Fitting an antibody to a Bacillota poly(A) polymerase

A tyrosine sits on a helix of this Bacillota poly(A) polymerase, offering a ring to pack against and a hydroxyl for hydrogen bonding. Both chains of our starting antibody fragment, VH and VL, reach it. Every structure and binding outcome here comes from prediction, and none has been measured.

The target, possibly one domain of the enzyme: MKLSNIDQVNEFLNVVKECKGDVYLTSPQGDKFNLKSNFSQYIAMGALLGNHGDDLELWCDDKEDEARFLNFFNKHPEV

The starting design: VH: QVQLVQSGAEVKKPGASVKVSCKAFGYTFTDYIIHWVRQAPGQGLEWVGWISPKRGYTNYAQKFQGRVTMTRDTSISTAYMELSRLRSDDTAVYYCARSDEEVKGMDIWGQGTMVTVSS VL: DIQMTQSPSSVSASVGDRVTIACRASESVSDKLNWYQQRPGKAPQLLIYAASTLQSGVPSRFSGSGSGTDFTLTINSLQPEDFATYYCQQDYFGLVTFGGGTKLEIK

Predicted structure:
């Protein structure tokens, strides 16, 4: 998952704010970045916008929250 | 007391590399991001990048991609910035600065390291 | 990249004056806007973070306001030690940009 600009960051984080449960980005090395934590959010957004080569994947603790991201991914198929 | 202490001034020729160190005192090094910011003589502040010391994640300004490498040694609470293929317009004071885990700005700055690139 | 435009580039004022410095972002940065003071020959010092929150130990004559794209630093009752250059800085999730700076000269 890779973001291209600040508008995508804003849209993505707005969906995160609507989530009922915790939302994570996970790395292949097993790191979890809780997107409801400011520090983890800072690191994760920097990685998604940067050229670090990590593939970060979205994980929702609440399965109902997964559907909230469908509009975002449909609007941004390159993500 | 909380402070960042940087390595001394460097004089380099074009095409060389420089590595500046930044040693942290008085706080838990791995809890804070370290930024590198430079200032050419008579000019404004320019962000170079940051490193998260805990796992070594980095983010570099586009201008420096491919020329800068930021590393750290957590056993001695020290961050490093290496800039390669130096040119005269890299002449600047290079600062390290920390930002806290709530990202409340760069609250502690090192004293700066002058890097002069001249033929 | 987000461009940060500061105005004015320099200002001359008297002790006791109220000084206002503006900073404009090319895109919304929410409240992720910080202000720094840099005295000649010294490293910058954080004054304000999150647009309006004073850093610990900063005098109450400093204040910040704004959100989104338009931000203001205000110094009420200017003191001789406020002679410095002031920088705004956005930090929208790890993409850091500084403004060009505003040099404050005290008459």
């Amino acid at each position: 998952m890779k973001l291209s600009n600040i508008d995508q960051v804003n849209e993505f984080l707005n969906v995160v704010k609507e989530c009922k449960g915790d939302v994570y980005l996970t790395s292949p090395q097993g790191d979890k970045f809780n997107l409801k934590s400011n520090f983890s959010q800072y690191i994760a957004m920097g990685a998604l916008l940067g050229n670090h080569g990590d593939d970060l994947e979205l994980w929702c603790d609440d399965k109902e929250d997964e559907a909230r991201f469908l509009n975002f991914f449909n609007k941004h198929p390159e993500v | 007391q909380v402070q960042l202490v940087q390595s001394g001034a460097e004089v380099k020729k074009p095409g060389a590399s420089v590595k500046v160190s930044c040693k942290a005192f008085g706080y838990t090094f791995t809890d804070y991001i370290i930024h590198w910011v430079r200032q050419a003589p008579g000019q404004g502040l320019e962000w170079v990048g940051w490193i998260s010391p805990k796992r070594g994640y980095t983010n570099y300004a586009q201008k420096f991609q491919g020329r800068v490498t930021m590393t750290r040694d957590t056993s001695i609470s020290t961050a490093y910035m290496e800039l390669s293929r130096l040119r005269s317009d890299d002449t600047a004071v290079y600062y390290c600065a920390r930002s806290d885990e709530e990202v409340k700005g760069m609250d502690i700055w090192g004293q700066g390291t002058m890097v002069t690139v001249s033929s | 990249d987000i461009q940060m435009t500061q105005s004015p580039s320099s200002v001359s004022a008297s002790v006791g004056d109220r000084v206002t410095i503006a900073c404009r972002a090319s895109e919304s940065v929410s409240d992720k806007l910080n202000w720094y003071q840099q005295r000649p020959g010294k490293a910058p010092q954080l004054l304000i973070y999150a647009a309006s929150t004073l850093q610990s130990g900063v005098p109450s004559r400093f204040s910040g306001s704004g959100s989104g794209t338009d931000f203001t630093l205000t110094i009420n009752s200017l003191q001789p030690e406020d002679f410095a250059t002031y920088y705004c800085q956005q930090d929208y999730f790890g993409l850091v940009t500084f403004g060009g700076g505003t040099k404050l000269e005290i008459k």

Numbering runs sequentially along each chain, and antibody residues carry a VH or VL label. That tyrosine is target Tyr42, held by VH Ile33, Trp50 and Val103 and by VL Asp91. Each candidate modifies the best design so far, called the baseline.

The first candidate changes VH serine 52 to methionine, VL aspartate 91 to tyrosine, VL glycine 94 to lysine and VL leucine 95 to valine. Relative to the baseline, the predicted association is far weaker. The original aspartate hydrogen-bonds to target Tyr42 and the leucine rests on target Leu49. Losing either could matter, but no reliable complex emerges to tell us.

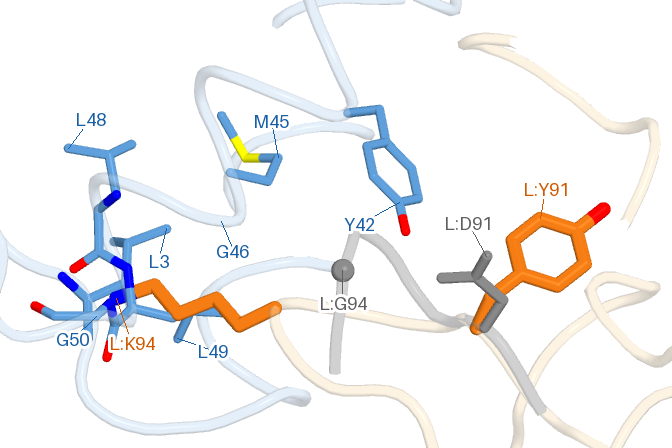
VL glycine 94 to lysine and aspartate 91 to tyrosine are overlaid on the baseline pose near target Tyr42 and Leu49, with old side chains gray, new ones orange and the target blue. Dashes in these pictures mark polar contacts in a single prediction; the text follows the consensus of the predictions, so the two can differ.

Changing VH aspartate 31 to glutamate, histidine 35 to valine and serine 52 to leucine is computed to be strongly unfavorable. The original residues only graze target Phe39, Tyr42 and Ile43, respectively, so their contacts do not explain why the model can no longer place the antibody.

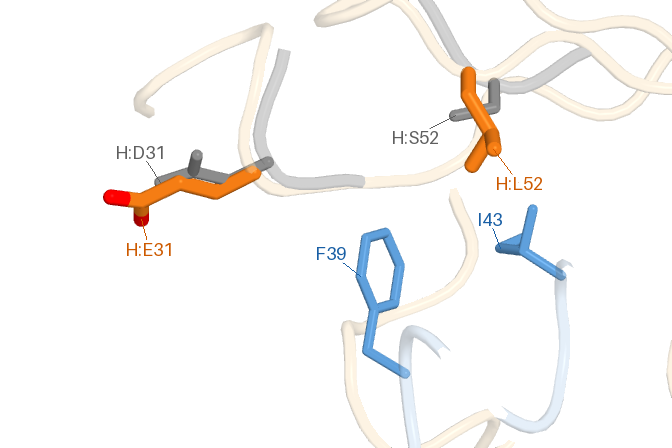
VH serine 52 to leucine and aspartate 31 to glutamate appear with target Phe39 and Ile43.

When VH threonine 58 to leucine and glutamate 101 to histidine join VL glutamate 27 to aspartate and glycine 94 to leucine, the predicted complex is much weaker, with no dependable geometry. In the baseline, these VH positions make backbone hydrogen bonds with target His52 and Phe39. New side chains might disturb those bonds, or leucine might crowd the glycine's spot beside target Tyr42.

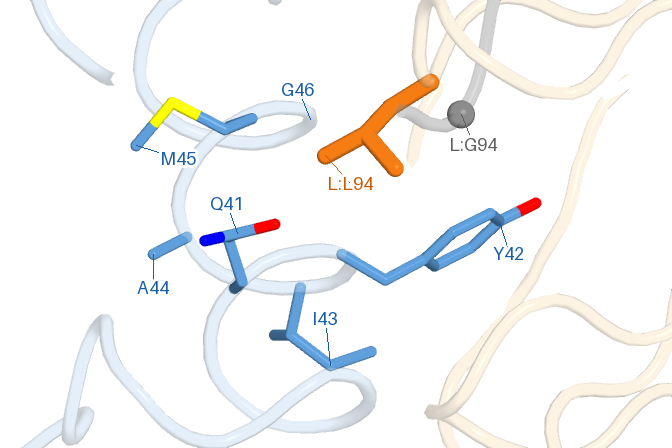
VL glycine 94 to leucine is overlaid on the baseline pose beside target Gln41 through Gly46.

With VH arginine 55 to tyrosine, glycine 56 to aspartate, asparagine 59 to histidine and valine 103 to proline introduced, predicted affinity rises. VH Tyr55 gives up a salt bridge to target Asp31 but still lies against it, and also reaches Phe33 and Ile43. VH Asp56 adds a backbone hydrogen bond to target His52, VH His59 settles against target Leu49 and Gly50, and VH Pro103 keeps the contact with Tyr42.

Nearby, VH Tyr57 loses its hydrogen bond to target Asp31, while VH Gln65 gains one to target Asn51. Broader packing plausibly outweighs the lost polar contacts, though no single change can claim the gain. All four enter the baseline.

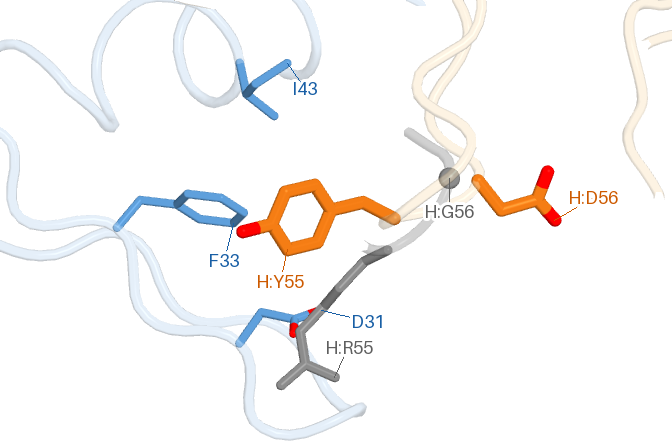
VH arginine 55 to tyrosine and glycine 56 to aspartate appear with target Asp31, Phe33 and Ile43.

The model says VL glycine 94 to phenylalanine weakens the interface. Glycine only brushes target Tyr42, and with the ring added the binding arrangement becomes uncertain. This spot may need glycine's small size or backbone freedom, which would also fit the earlier lysine and leucine candidates.

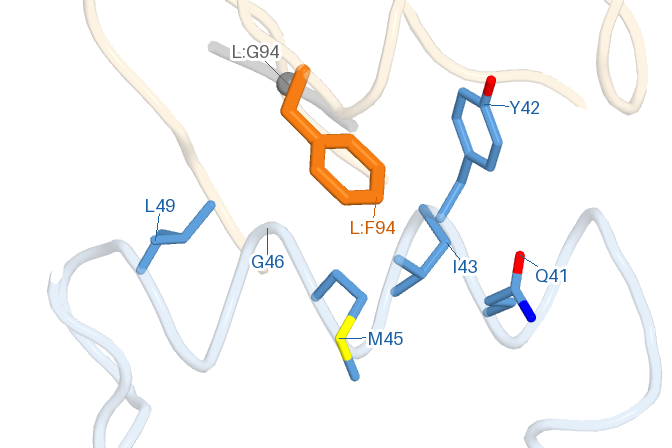
VL glycine 94 to phenylalanine is shown near target Tyr42, Met45 and Leu49.

Relative to the baseline, VL glutamate 27 to methionine strengthens the predicted association. Glutamate puts a negative charge close to target Asp7, whereas methionine lies against target Ile6. Trading repulsion for hydrophobic contact probably explains the gain, even though VH Thr58 loses its bond to target His52 and VL Leu95 leaves target Leu49. The methionine is kept.

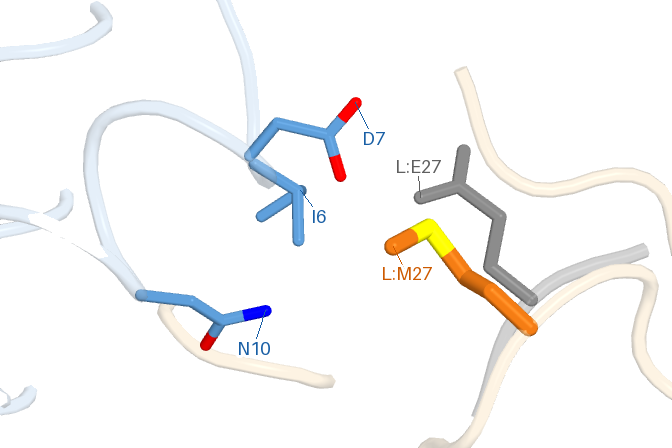
VL glutamate 27 to methionine is shown with target Ile6, Asp7 and Asn10.

For VH tyrosine 57 to glutamine, the prediction is strongly unfavorable. The tyrosine nestles among target Phe33, Ile43, Ala47 and His52, and without it the model finds no convincing fit. A flexible polar amide seems a poor substitute for that broad ring.

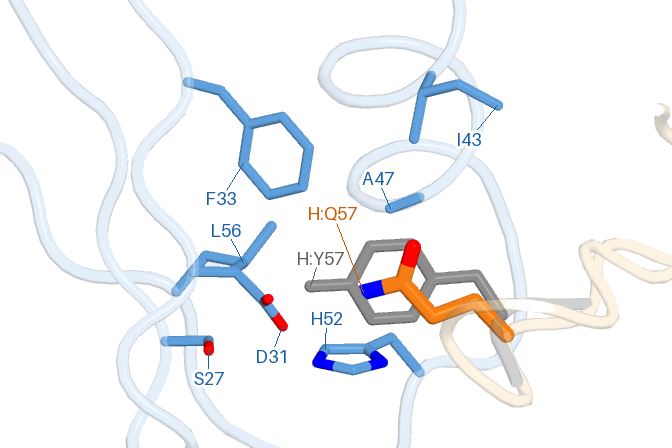
VH tyrosine 57 to glutamine is overlaid on the baseline pose among target Phe33, Ile43, Ala47 and His52.

When VH tryptophan 50 to tyrosine, VH lysine 104 to arginine and VL leucine 95 to methionine are introduced, the modelled complex is tighter. VL Met95 keeps leucine's contact with target Ile6 and also reaches Leu49, perhaps because it is longer and more flexible. VH Tyr50 only skims the helix where tryptophan presses on target Gly46, and neither residue at VH 104 makes steady contact. VL Phe93 gains target Tyr42, while VH Ile33 and Tyr57 release target Ile43. The contributions cannot be separated, and all three changes carry forward.

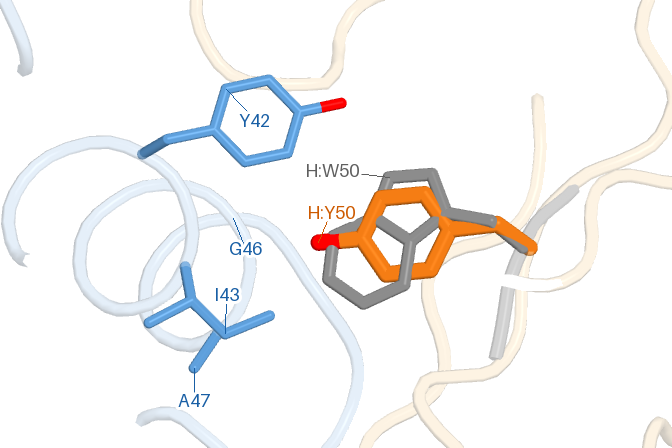
VH tryptophan 50 to tyrosine appears beside target Tyr42, Ile43, Gly46 and Ala47.

With VH tyrosine 57 to methionine, histidine 59 to threonine and glutamate 101 to tryptophan, expected affinity falls. Methionine keeps target Phe33 and His52 but loses Ala47. Threonine exchanges contact with target Leu49 for a hydrogen bond to the Gly46 backbone, and tryptophan adds target Phe39. The new contacts apparently do not repay the lost packing.

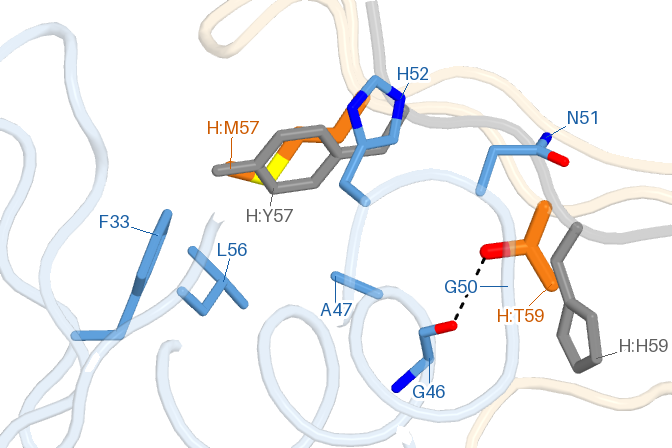
VH tyrosine 57 to methionine and histidine 59 to threonine appear with target Phe33, Gly46, Ala47 and His52.

The model says VH tyrosine 55 to aspartate, VH tyrosine 57 to tryptophan and VL tyrosine 92 to arginine together weaken the interface severely. No trustworthy structure results. The VH tyrosines both cover target Phe33 in the baseline, the VL one covers Ile6 and Asn10, and the new aspartate could also repel target Asp31.

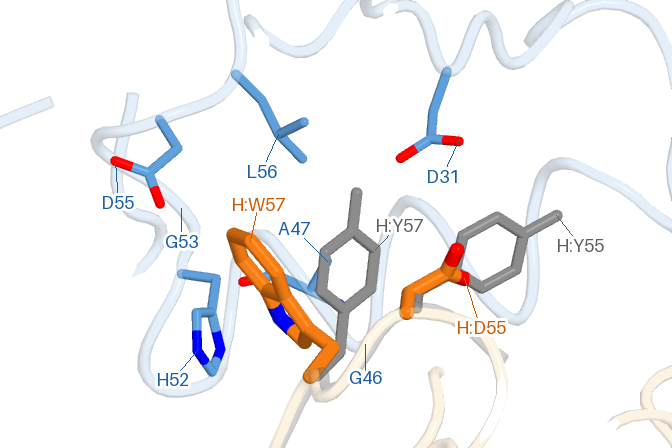
VH tyrosine 57 to tryptophan and tyrosine 55 to aspartate are overlaid on the baseline pose near target Asp31, Ala47 and His52.

Relative to the baseline, VH isoleucine 33 to tyrosine, tyrosine 55 to arginine and threonine 58 to histidine greatly weaken the predicted association. The isoleucine touches target Tyr42, and in the current baseline the threonine hydrogen-bonds with target Asn51 and His52. Larger rings may not fit, and arginine may forfeit tyrosine's packing, but the complex is too uncertain to check.

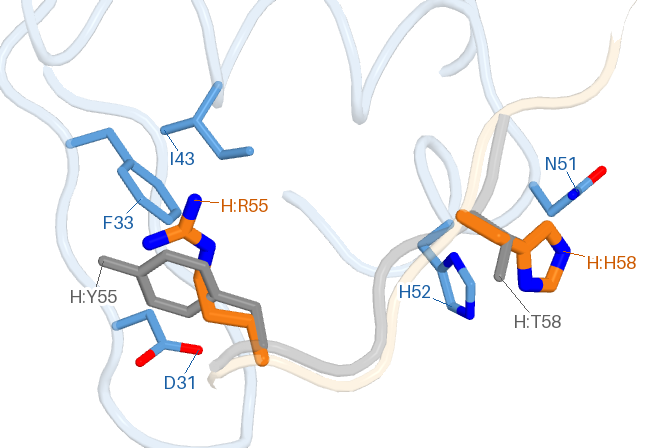
VH tyrosine 55 to arginine and threonine 58 to histidine are overlaid on the baseline pose near target Asp31, Phe33, Asn51 and His52.

Combining VH tyrosine 50 to aspartate and tyrosine 57 to histidine with VL aspartate 91 to glutamate and phenylalanine 93 to leucine is predicted to be highly unfavorable. The antibody has no clear placement. VL Phe93 normally spans target Val9, Leu13, Gln41, Tyr42 and Met45, a largely hydrophobic patch that leucine may underfill, though the other changes are suspects too.

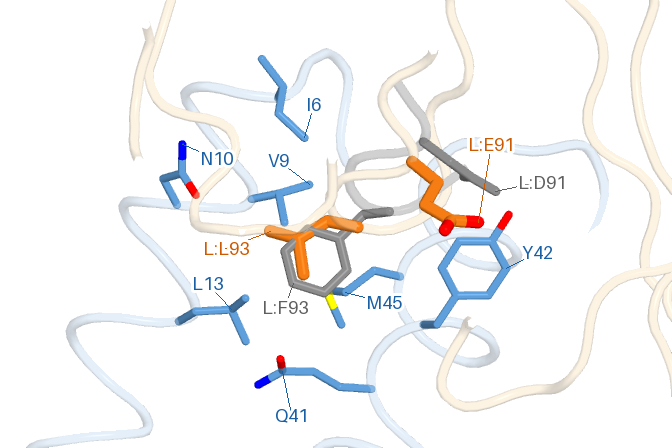
VL phenylalanine 93 to leucine and aspartate 91 to glutamate appear with target Val9, Leu13, Tyr42 and Met45.

When VL tyrosine 92 to arginine is introduced alone, the modelled complex is weaker. Tyrosine lies across target Ile6 and Asn10 and hydrogen-bonds to the latter. Arginine gives all that up and merely grazes Tyr42, suggesting that this surface prefers a ring with hydrogen-bonding ability to a charged chain.

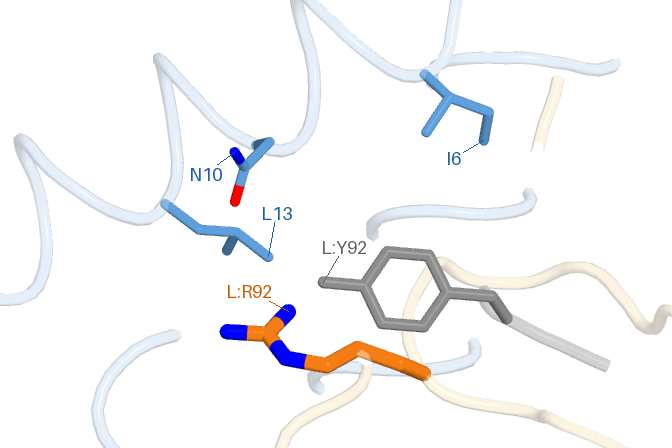
VL tyrosine 92 to arginine is shown with target Ile6, Asn10 and Leu13.

With VH tyrosine 50 to alanine, tyrosine 57 to arginine and glutamate 102 to tyrosine, computed affinity falls sharply and the docking is unresolved. VH positions 50 and 102 touch the target only lightly in the baseline. Losing the VH Tyr57 ring from target Phe33, Ala47 and His52 is a likely contributor, given the glutamine result.

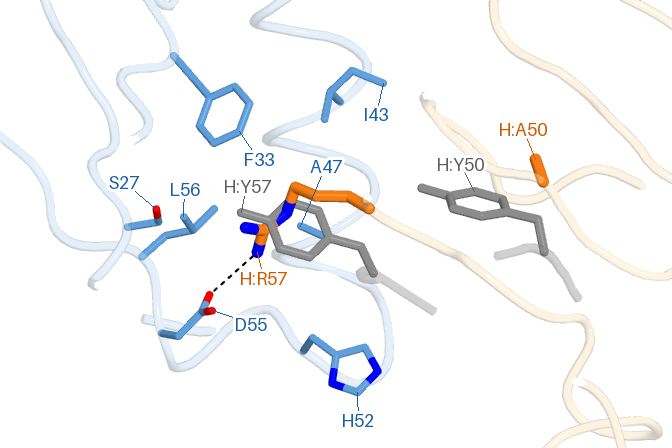
VH tyrosine 57 to arginine and tyrosine 50 to alanine appear with target Phe33, Ile43, Ala47 and His52.

The model says VH isoleucine 33 to proline, tyrosine 50 to asparagine, aspartate 56 to glutamate and glutamate 101 to arginine weaken the interface drastically. These positions serve target Tyr42, Ile43 and His52. Proline might distort its loop, and arginine reverses a charge, but without a credible complex the cause stays open.

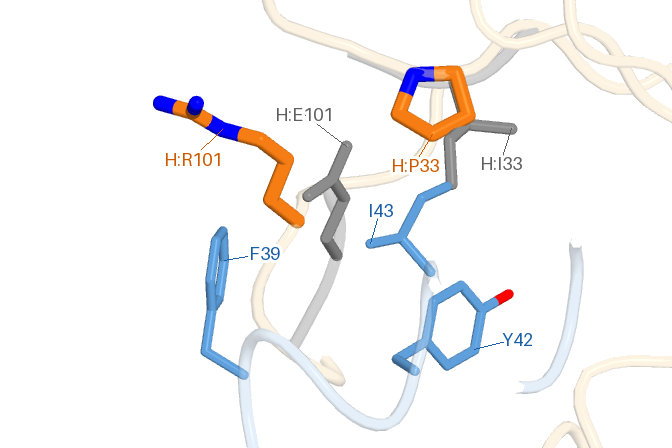
VH glutamate 101 to arginine and isoleucine 33 to proline are overlaid on the baseline pose beside target Phe39, Tyr42 and Ile43.

Relative to the baseline, VH isoleucine 33 to leucine, histidine 35 to alanine and tyrosine 50 to aspartate, with VL aspartate 91 to isoleucine, leave the predicted association far weaker and its geometry unsettled. All these positions border target Tyr42, and isoleucine's side chain cannot hydrogen-bond as aspartate's can. Together the changes probably dismantle the ring's surroundings.

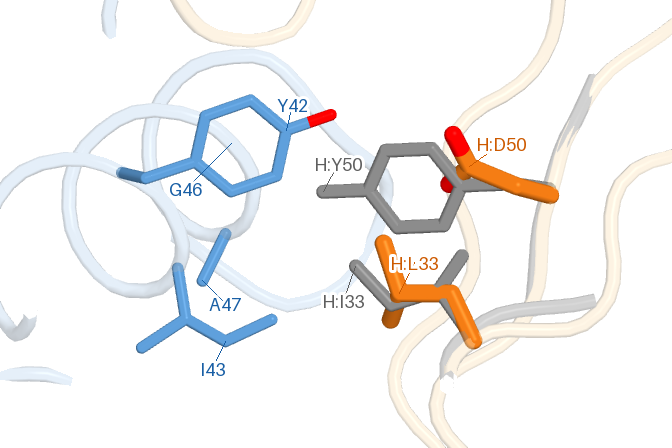
VH isoleucine 33 to leucine and tyrosine 50 to aspartate are overlaid on the baseline pose beside target Tyr42, Ile43, Gly46 and Ala47.

The best design overall carries VH Tyr50, Tyr55, Asp56, His59, Pro103 and Arg104, plus VL Met27 and Met95. It is predicted to bind far better than the start, with moderate confidence in the modelled interface.

Its sequence: VH: QVQLVQSGAEVKKPGASVKVSCKAFGYTFTDYIIHWVRQAPGQGLEWVGYISPKYDYTHYAQKFQGRVTMTRDTSISTAYMELSRLRSDDTAVYYCARSDEEPRGMDIWGQGTMVTVSS VL: DIQMTQSPSSVSASVGDRVTIACRASMSVSDKLNWYQQRPGKAPQLLIYAASTLQSGVPSRFSGSGSGTDFTLTINSLQPEDFATYYCQQDYFGMVTFGGGTKLEIK

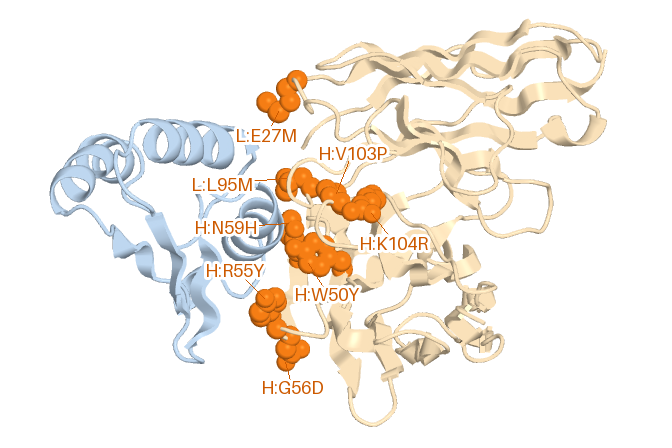
The final complex shows the target in pale blue and the antibody in pale orange, with side chains that differ from the start as orange spheres.

For this target, the predictions favor aromatic packing on both sides of a well-enclosed Tyr42, which VH Ile33, VH Pro103 and a hydrogen-bonding VL Asp91 hold in place. Tyrosines at VH 55 and 57 cover the patch around target Phe33, VH His59 meets Leu49, and VH Asp56, Thr58 and Gln65 supply hydrogen bonds to the target's Asn51 and His52 loop. On the other side, VL Tyr92 pairs with target Asn10, VL Phe93 covers the patch around Leu13 and Met45, and flexible hydrophobic side chains at VL 27 and 95 meet Ile6.

The clearest evidence comes from single changes, which favor tyrosine at VH 57 and VL 92, glycine at VL 94 and methionine at VL 27. The predictions argue against swapping those rings for flexible polar chains, adding bulk at that glycine, or placing a negative charge beside target Asp7.